# A Nanobody on a Helical Protein: Reading One Interface Mutation by Mutation

The target is a DUF4332 domain-containing protein from Candidatus Omnitrophica bacterium 4484_70.2, possibly one domain of a longer chain. The binder is a nanobody of 118 residues, numbered sequentially rather than by an antibody scheme. Both the structures and the shifts in binding described here are computed; nothing was measured.

Target sequence: MIDPGLNFFIKELVHYLKVEKVKELIEKDLDLVEYVKSKYGVWMGIVMGFLAGKPHLLQQLKNITTSDLLKMIKETRPDIYKVLETDKGKKWIEKQDLSKFFQF

Starting binder sequence: EVQLQESGGGLVQAGGSLRLSCAASGSISSEDIVGWYRQAPGKQREVVAVIFSRGRTEYVDSVKGRFTISRDNAKNTVYLQMNSLKPEDTAVYYCNVFFPEEPPRDEWGKGTLVTVSS

Co-folded model of the target and the binder:
């Protein structure tokens, strides 16, 4: 079970993703986390500020599965979810290491 | 470009209250993320409170129950109501707006000093 605060932060980021950009990342086999860090560094700083001193939440983030992420995307961005249901999209999302969001 | 100006800072005794305001020179939409940050002497700037695009507020644990962030979109203004102030709350308080549209960017205010005496 994902902490509601973590769920909220992930859904907020998913809210800002554009389907066209996700298609591009899949087509070019690019790293989602590196893209997010490069474009949403300020938002990442906001999240890290709230998670400072909460090591159990940071550990939970490191353990988030692609199944957890896909469920959140299905709930908030069905247009993106549809792209991720393709064979290429499924393979691409399985490569993503979400624990990298919080590594410097 | 949008410019931010904070006001409402000052000297207050512990247990007292202050209300900070942040006026924006342009439109801030409900999709934009607004927040308050603070920097105490010798420390790094830290997040205090944020309103996310879908209206959810988040607070750092040290201010929960004491501080309230709000916004008035008609006035392009963000507020921080600070109650039960402690000397640990002494800092320069900054307003920030994060604009998530490509390319994502933020704007900072110049800051307002809050001093809480014991």
């Amino acid at each position: 079970m994902i902490d509601p605060g973590l769920n909220f932060f992930i859904k907020e980021l998913v809210h800002y993703l554009k389907v066209e950009k996700v298609k591009e990342l899949i087509e070019k086999d690019l790293d989602l986390v590196e893209y997010v860090k490069s474009k949403y560094g300020v938002w990442m700083g906001i999240v890290m500020g709230f998670l400072a001193g909460k090591p159990h939440l940071l550990q939970q983030l490191k353990n988030i599965t692609t199944s957890d992420l896909l469920k959140m995307i299905k709930e908030t961005r069905p247009d993106i979810y549809k792209v991720l249901e393709t064979d290429k999209g499924k393979k691409w999302i399985e490569k993503q290491d979400l624990s990298k969001f919080f590594q410097f | 470009e949008v410019q931010l100006q904070e006001s409402g800072g000052g000297l207050v005794q512990a247990g007292g209250s202050l209300r900070l305001s942040c006026a924006a020179s342009g439109s801030i939409s409900s999709e934009d993320i607004v927040g308050w940050y603070r920097q105490a002497p010798g420390k790094q700037r830290e997040v205090v409170a944020v309103i996310f695009s879908r209206g959810r507020t988040e607070y750092v644990d040290s201010v929960k129950g004491r501080f309230t962030i709000s916004r008035d979109n008609a006035k392009n203004t963000v507020y921080l109501q600070m109650n039960s102030l402690k000397p640990e709350d002494t800092a320069v308080y900054y307003c920030n707006v994060f604009f998530p549209e490509e390319p994502p960017r933020d704007e900072w205010g110049k800051g307002t000093l809050v001093t809480v005496s014991s």

In the starting model, the nanobody sits mainly on target helices. Binder Phe52, in CDR2, packs among target Phe8, Phe9, Glu12, Ile46 and Phe50, while Val47 and Val50 also lie against Phe50. Around this greasy patch are polar contacts: Glu31 and Ser53 hydrogen-bond to target His15, Glu12 and Tyr16, and Arg54 forms a salt bridge with Glu12. In CDR3, Phe98 packs on target Tyr40, Val42 and Trp43, and Pro104 on Lys39 and Tyr40. Framework Asp61 pairs with target Lys54.

Each round mutates the parent sequence, meaning the best design so far. A mutation is carried forward only if the variant is predicted to bind better.

## Round 1: Ile33→Val + Phe52→Tyr + Tyr59→Asp

Ile33, in CDR1, packs on target Tyr16. Phe52 fills the Phe8, Phe9, Glu12, Ile46 and Phe50 patch, and Tyr59, in CDR2, only grazes Phe50.

Relative to the parent sequence, the predicted affinity of this triple variant is lowered, so the parent stands. The model finds no reliable placement for the binder, leaving no new contacts to read. One plausible cost is the polar hydroxyl that Tyr52 brings to a largely nonpolar patch, but the three mutations cannot be separated.

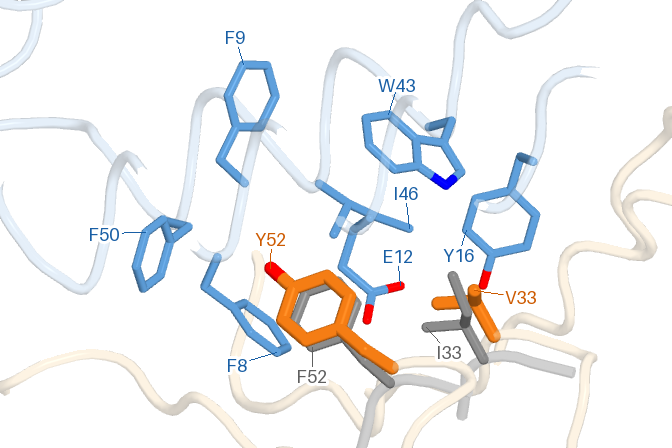
Close-up of Phe52→Tyr and Ile33→Val, with the old side chains gray, the new ones orange and target residues including Phe8, Phe9, Tyr16 and Phe50 blue. In every panel, a dashed line is a polar contact in that particular model; a bond that most other predictions lack is treated as absent in the text.

## Round 2: Val50→Ile + Phe52→Ser + Ser53→Thr

All three positions are in CDR2. Val50 packs on target Phe50, and Phe52 holds its place in the greasy patch. Ser53 hydrogen-bonds to Glu12 and Tyr16 through its side chain, and to Glu12 through its backbone as well.

Owing to these mutations, the complex is predicted to weaken, and none is kept. Again no dependable pose emerges. Ser52 is small and polar, so it probably leaves much of the nonpolar patch uncovered; the shares of Ile50 and Thr53 remain unknown.

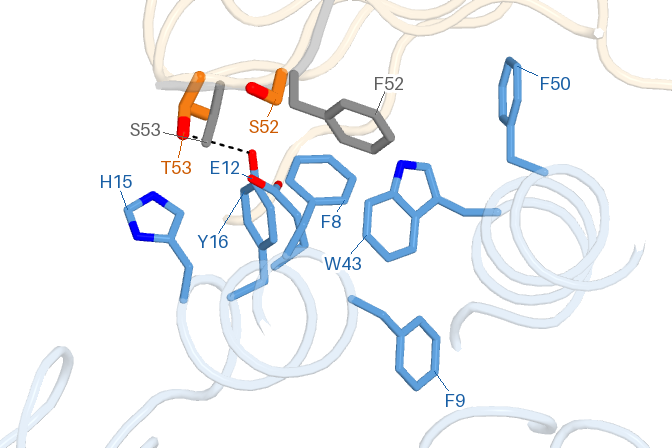
Close-up of Phe52→Ser and Ser53→Thr beside target residues including Phe8, Phe9, Glu12 and Tyr16.

## Round 3: Pro104→Ile

Pro104, in CDR3, packs on target Lys39 and Tyr40. It is the only residue changed here.

After this mutation, the binder is predicted to bind more tightly, and Ile104 enters the parent sequence. The new side chain packs on the same two target residues, while the modelled salt bridge between binder Arg54 and target Glu12 disappears. These contacts do not explain the gain.

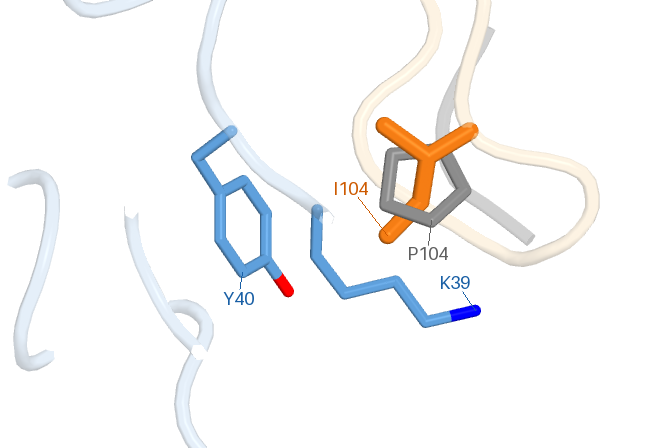
Close-up of Pro104→Ile beside target Lys39 and Tyr40.

## Round 4: Ile33→Ser + Val50→Trp + Glu58→Lys

Ile33 packs on target Tyr16, Val50 on Ile46 and Phe50, and Glu58, in CDR2, on Phe9 and Phe50.

For this variant, the predicted affinity shows a gain, and all three mutations are carried forward. Ser33 now hydrogen-bonds to Tyr16, Trp50 packs on Ile46 and Phe50, and Lys58 on Phe8 and Phe50. Arg54 regains its salt bridge with Glu12, though Ser53 loses its hydrogen bond to Tyr16. Trp50 offers a broader aromatic surface to nonpolar neighbors, a likely but unisolated contribution.

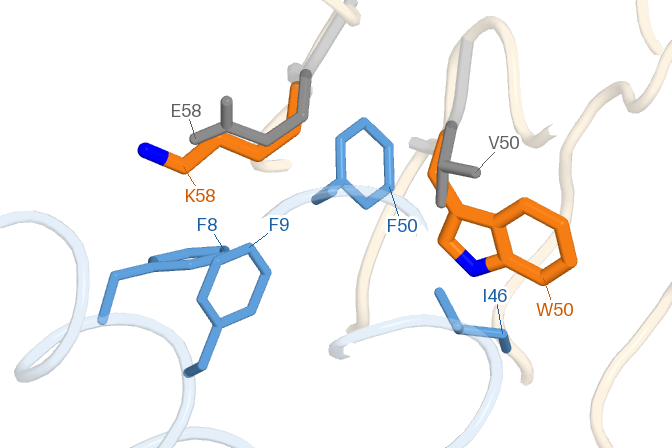
Close-up of Glu58→Lys and Val50→Trp beside target Phe8, Phe9, Ile46 and Phe50.

## Round 5: Phe52→Lys + Ser53→Tyr

Phe52 still packs on Phe8, Phe9, Glu12, Ile46 and Phe50. Its neighbor Ser53 hydrogen-bonds to Glu12 and packs on Tyr16.

Scored against the parent sequence, this variant is judged far worse in predicted binding, and the parent is retained. No trustworthy pose survives. Lys52 would put a positive charge where a nonpolar ring had been, which probably suits the surrounding phenylalanines poorly, whatever Tyr53 adds.

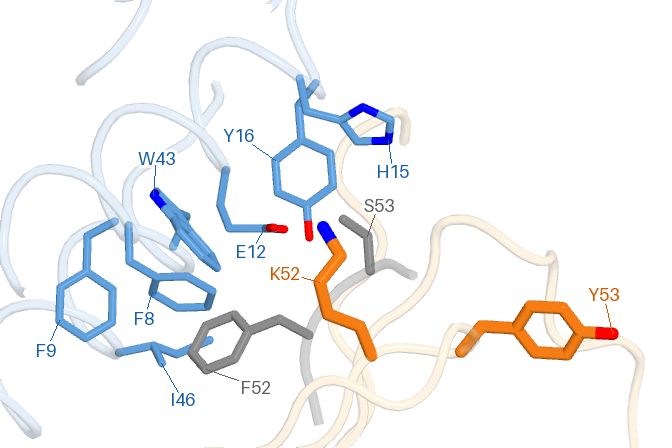
Close-up of Phe52→Lys and Ser53→Tyr, laid onto the earlier design's pose, beside target residues including Phe8, Phe9, Glu12 and Tyr16.

## Round 6: Ser33→Ile + Arg54→Gly + Phe98→His

Ser33 hydrogen-bonds to Tyr16. Arg54 forms a salt bridge with Glu12 and packs on His15. Phe98 packs on Tyr16, Tyr40, Val42 and Trp43.

Under this combination, predicted binding is far worse, and the parent sequence is unchanged. The model no longer places the binder with confidence. Gly54 has no side chain with which to pair with Glu12, one likely loss among three possible ones.

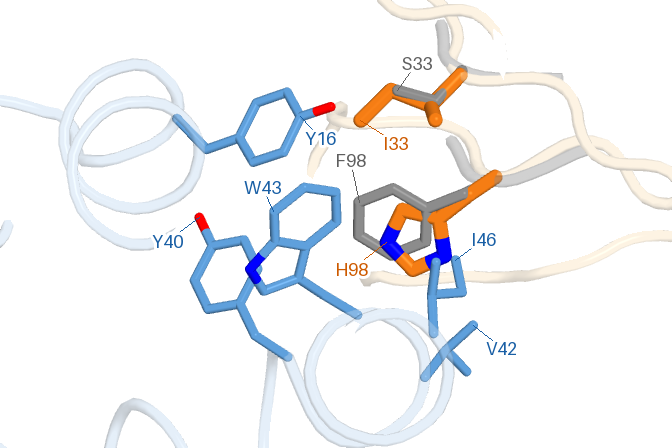
Close-up of Phe98→His and Ser33→Ile, laid onto the earlier design's pose, beside target residues including Tyr16, Tyr40, Val42 and Trp43.

## Round 7: Phe52→Ile + Phe98→Tyr + Asp106→Ser

Two aromatic anchors change together: Phe52 in the Phe8, Phe9, Glu12, Ile46 and Phe50 patch, and Phe98 against Tyr16, Tyr40, Val42 and Trp43. Asp106, in CDR3, packs on Val42.

Relative to the parent sequence, predicted affinity is greatly lowered, and nothing is adopted. The interface cannot be modelled reliably. Ile52 stays nonpolar but lacks the aromatic ring, suggesting that greasiness alone may not suffice there; Tyr98 or Ser106 could also be responsible.

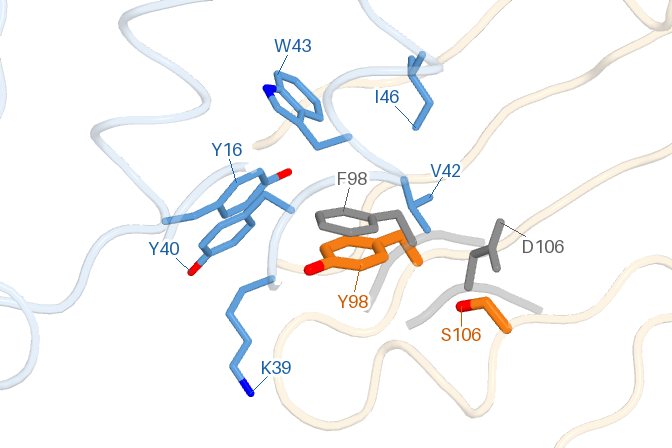
Close-up of Phe98→Tyr and Asp106→Ser, laid onto the earlier design's pose, beside target residues including Tyr16, Tyr40, Val42 and Trp43.

## Round 8: Phe52→Met + Ile104→Phe

Phe52 has the same five target neighbors as before, and Ile104 packs on Lys39 and Tyr40.

With both mutations, the complex is predicted to weaken severely, so Phe52 and Ile104 stay. No pose can be relied on. Met52 is nonpolar and flexible but not aromatic, which may matter among phenylalanines. The effect of Phe104 cannot be told apart from it.

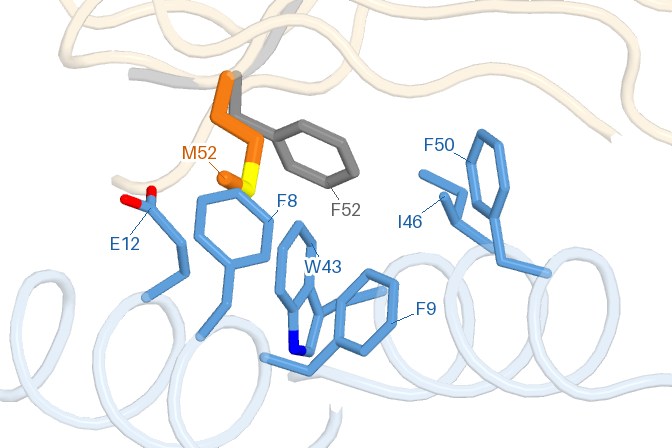
Close-up of Phe52→Met, laid onto the earlier design's pose, beside target residues including Phe8, Phe9, Ile46 and Phe50.

## Round 9: Arg56→Thr + Ile104→Thr

Arg56, in CDR2, packs on target Phe8, while Ile104 packs on Lys39 and Tyr40.

After these mutations, the binder is expected to bind more tightly, and both threonines join the parent sequence. Thr56 still packs on Phe8. Thr104 keeps Lys39 but gives up Tyr40, while neighboring Pro103 now packs on both. Asp61 forms its salt bridge with Lys54, whereas Glu31 loses its hydrogen bond to His15. The contact from Pro103 may offset what Thr104 gives up, though neither mutation is tested alone.

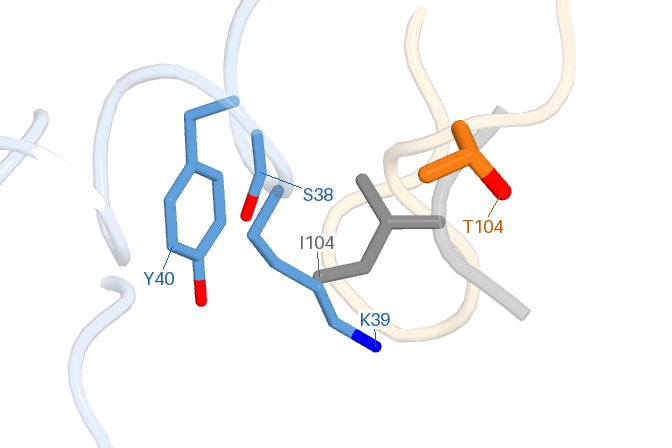
Close-up of Ile104→Thr beside target Ser38, Lys39 and Tyr40.

## Round 10: Ser53→His + Pro103→Trp + Arg105→Leu

Ser53 makes only marginal contact with Glu12 and Tyr16. Pro103 packs on Lys39 and Tyr40, and Arg105, also in CDR3, grazes Val42.

For this variant, the prediction is a large loss of affinity, and the parent is kept. Yet His53 hydrogen-bonds to Glu12 and His15, Trp103 keeps both of its neighbors, and Leu105 packs on Val42. Elsewhere, Phe52 loses Ile46, Thr104 loses Lys39 and Asp106 loses Val42. Those losses may outweigh the new contacts, but no single mutation can be blamed.

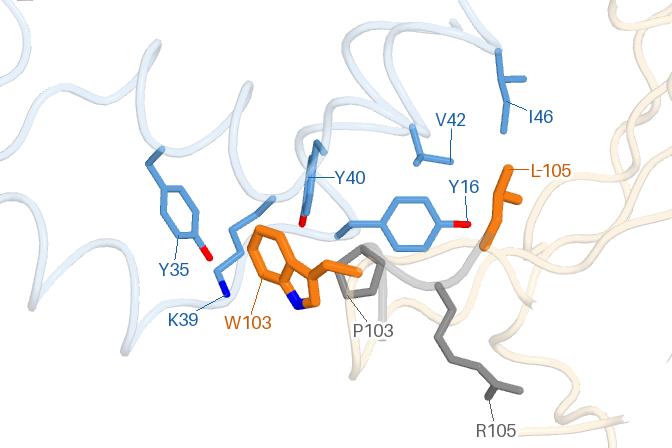
Close-up of Pro103→Trp and Arg105→Leu beside target residues including Lys39, Tyr40 and Val42.

## Round 11: Pro103→Tyr

Pro103 is mutated alone; it packs on target Lys39 and Tyr40.

Scored against the parent sequence, the variant is judged far worse in predicted binding, and Pro103 remains. Tyr103 packs only on Lys39. Glu31 regains its hydrogen bond to His15, and the backbones of Thr104 and Lys39 hydrogen-bond to each other, but these do not rescue the prediction. A large ring probably fits less well here than compact proline.

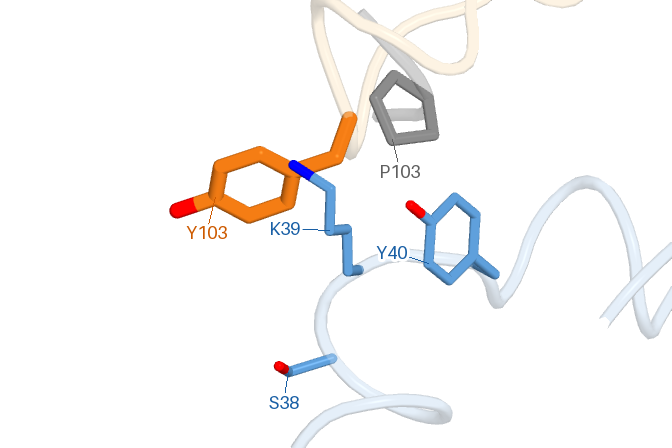
Close-up of Pro103→Tyr beside target Ser38, Lys39 and Tyr40.

## Round 12: Glu31→Leu + Phe98→Trp + Asp106→Asn

Glu31 has no steady target contact in the parent. Phe98 packs on Tyr16, Val42 and Trp43, and Asp106 on Val42.

Under these mutations, predicted binding is better, and all three enter the parent sequence. Leu31 also lacks a steady contact. Trp98 keeps its neighbors and adds Tyr40, while Asn106 still packs on Val42. The larger aromatic surface of Trp98 is a reasonable explanation, though not an isolated one.

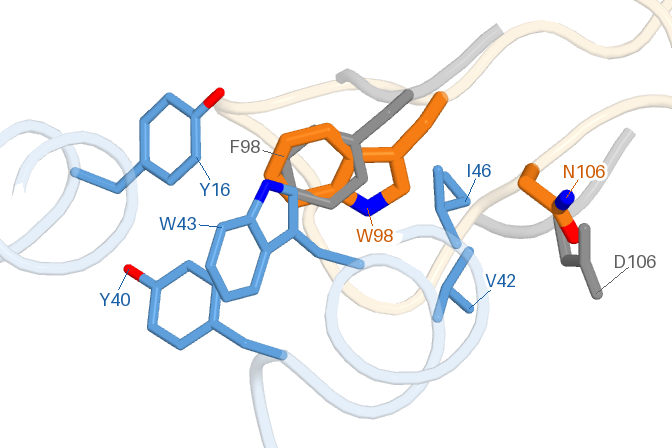
Close-up of Phe98→Trp and Asp106→Asn beside target residues including Tyr16, Tyr40, Val42 and Trp43.

## Round 13: Phe52→Leu + Lys58→Glu + Asn106→His

Phe52 packs on Phe8, Phe9, Ile46 and Phe50. Lys58 covers Phe8, Phe9 and Phe50, and Asn106 touches Val42.

Relative to the parent sequence, predicted affinity is much lower, and the parent is unaltered. The binder has no convincing modelled placement. Leu52 keeps the nonpolar character but not the aromatic ring, a likely handicap; Glu58 and His106 may contribute too.

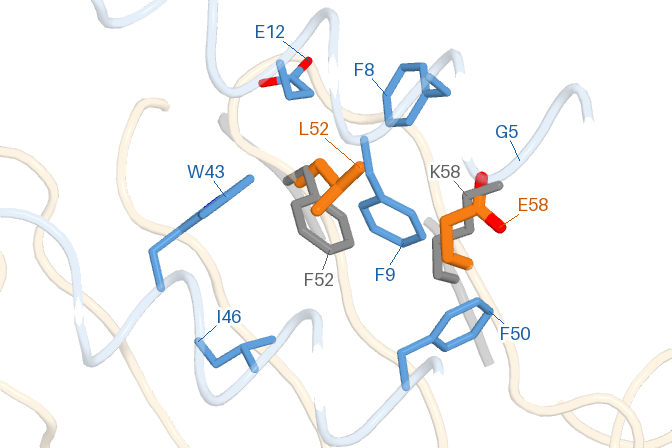
Close-up of Phe52→Leu and Lys58→Glu beside target residues including Phe8, Phe9, Ile46 and Phe50.

## Round 14: Arg54→Tyr + Lys58→Arg + Tyr59→Val

Arg54 packs on Glu12 and His15 and forms a salt bridge with Glu12. Lys58 covers Phe8, Phe9 and Phe50, while Tyr59 makes slight contact with Phe50.

Owing to this set, the complex is predicted to weaken, and the parent carries on. Tyr54 packs on and hydrogen-bonds to His15, but an uncharged side chain cannot replace the salt bridge, probably a real cost. Arg58 and Val59 retain the contacts of the residues they replace.

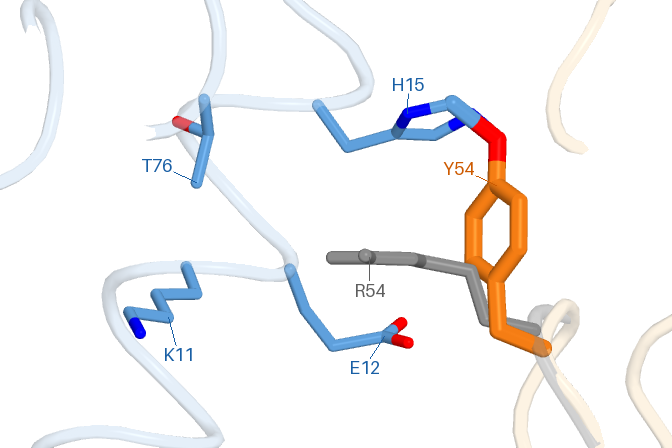
Close-up of Arg54→Tyr beside target Lys11, Glu12, His15 and Thr76.

## Round 15: Ser53→Thr + Pro100→Asp + Glu101→Tyr

Ser53 hydrogen-bonds to Tyr16, and Pro100, in CDR3, packs on the same residue. Glu101 forms a salt bridge with target Lys18.

After these mutations, the binder is predicted to bind far more loosely, and none is retained. No firm pose is available. Tyr101 lacks the negative charge that pairs with Lys18, a plausible part of the loss, alongside the untested shares of Thr53 and Asp100.

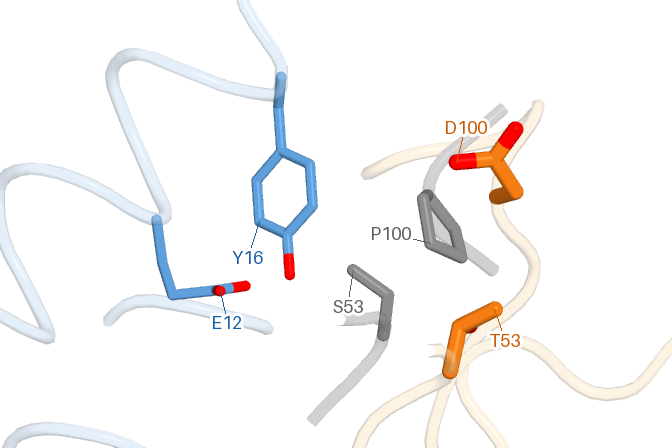
Close-up of Ser53→Thr and Pro100→Asp, laid onto the earlier design's pose, beside target Glu12 and Tyr16.

## Round 16: Thr56→Gly + Trp98→Phe

Thr56 packs on Phe8, and Trp98 on Tyr16, Tyr40, Val42 and Trp43.

For this variant, the predicted affinity shows a loss, and the parent sequence stands. Gly56 hardly reaches Phe8. Phe98 keeps all four neighbors and adds Ile46, but Phe52 loses Ile46 and Phe50, and Ser53 loses its hydrogen bond to Tyr16. The smaller side chains at both mutated positions may be to blame.

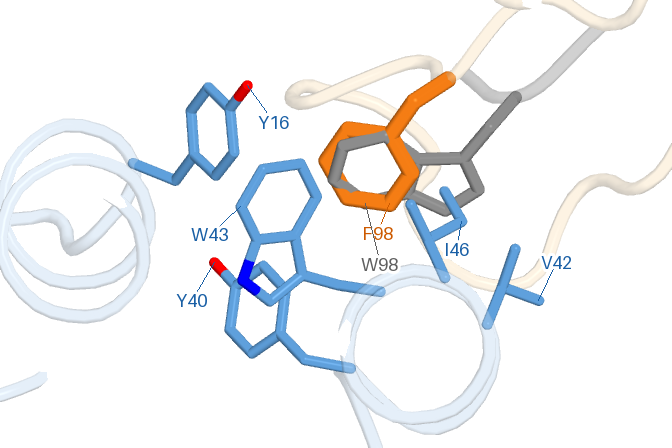
Close-up of Trp98→Phe beside target Tyr16, Tyr40, Val42, Trp43 and Ile46.

## The Resulting Design

The best design is the parent sequence established in Round 12. It combines Glu31→Leu, Ile33→Ser, Val50→Trp, Arg56→Thr, Glu58→Lys, Phe98→Trp, Pro104→Thr and Asp106→Asn, and is predicted to bind far better than the starting design.

Final binder sequence: EVQLQESGGGLVQAGGSLRLSCAASGSISSLDSVGWYRQAPGKQREVVAWIFSRGTTKYVDSVKGRFTISRDNAKNTVYLQMNSLKPEDTAVYYCNVWFPEEPTRNEWGKGTLVTVSS

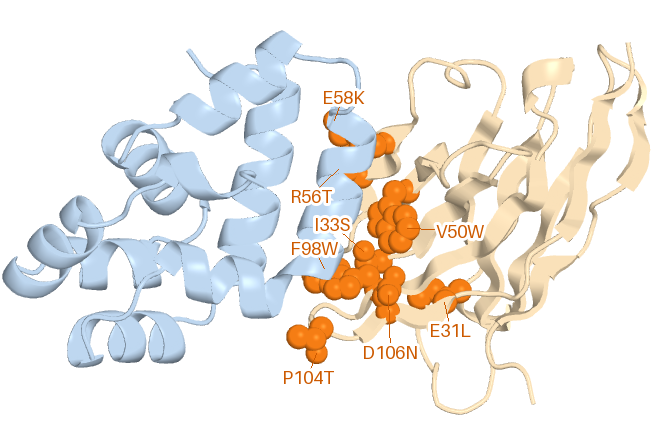
The whole final complex, with the target pale blue, the binder pale orange and the side chains that differ from the start shown as orange spheres.

## What This Target Wants from a Binder

The predictions favor an aromatic, nonpolar core. Phe52 belongs against target Phe8, Phe9, Ile46 and Phe50: Tyr, Ser, Lys, Ile, Met and Leu all appear there in losing variants, though always with other mutations. Trp50 broadens this core, and Val47 and Val60 support it at Phe50. At position 98, Trp is favored against Tyr16, Tyr40, Val42 and Trp43; His, Tyr and a return to Phe all coincide with predicted losses.

Around the core, charge and polarity should match the target. Arg54 suits Glu12, Glu101 suits Lys18, and Asp61 suits Lys54. Ser33 and Ser53 can both hydrogen-bond to Tyr16, and larger replacements at either position accompany predicted losses. Lys58 is favored over Glu beside the phenylalanines, while Arg58 remains unresolved.

Compact residues suit the CDR3 edge. Keep Pro103, since Tyr there is predicted to be costly even alone; Pro100 is best left in place. Position 104 is more tolerant: Ile is predicted to improve on Pro by itself, and Thr is accepted alongside Thr56. Thr56 keeps contact with Phe8 that Gly nearly loses, and Asn106 sits acceptably against Val42. Above all, the predictions favor avoiding polar or nonaromatic substitutes for Phe52, and keeping the charged pairs.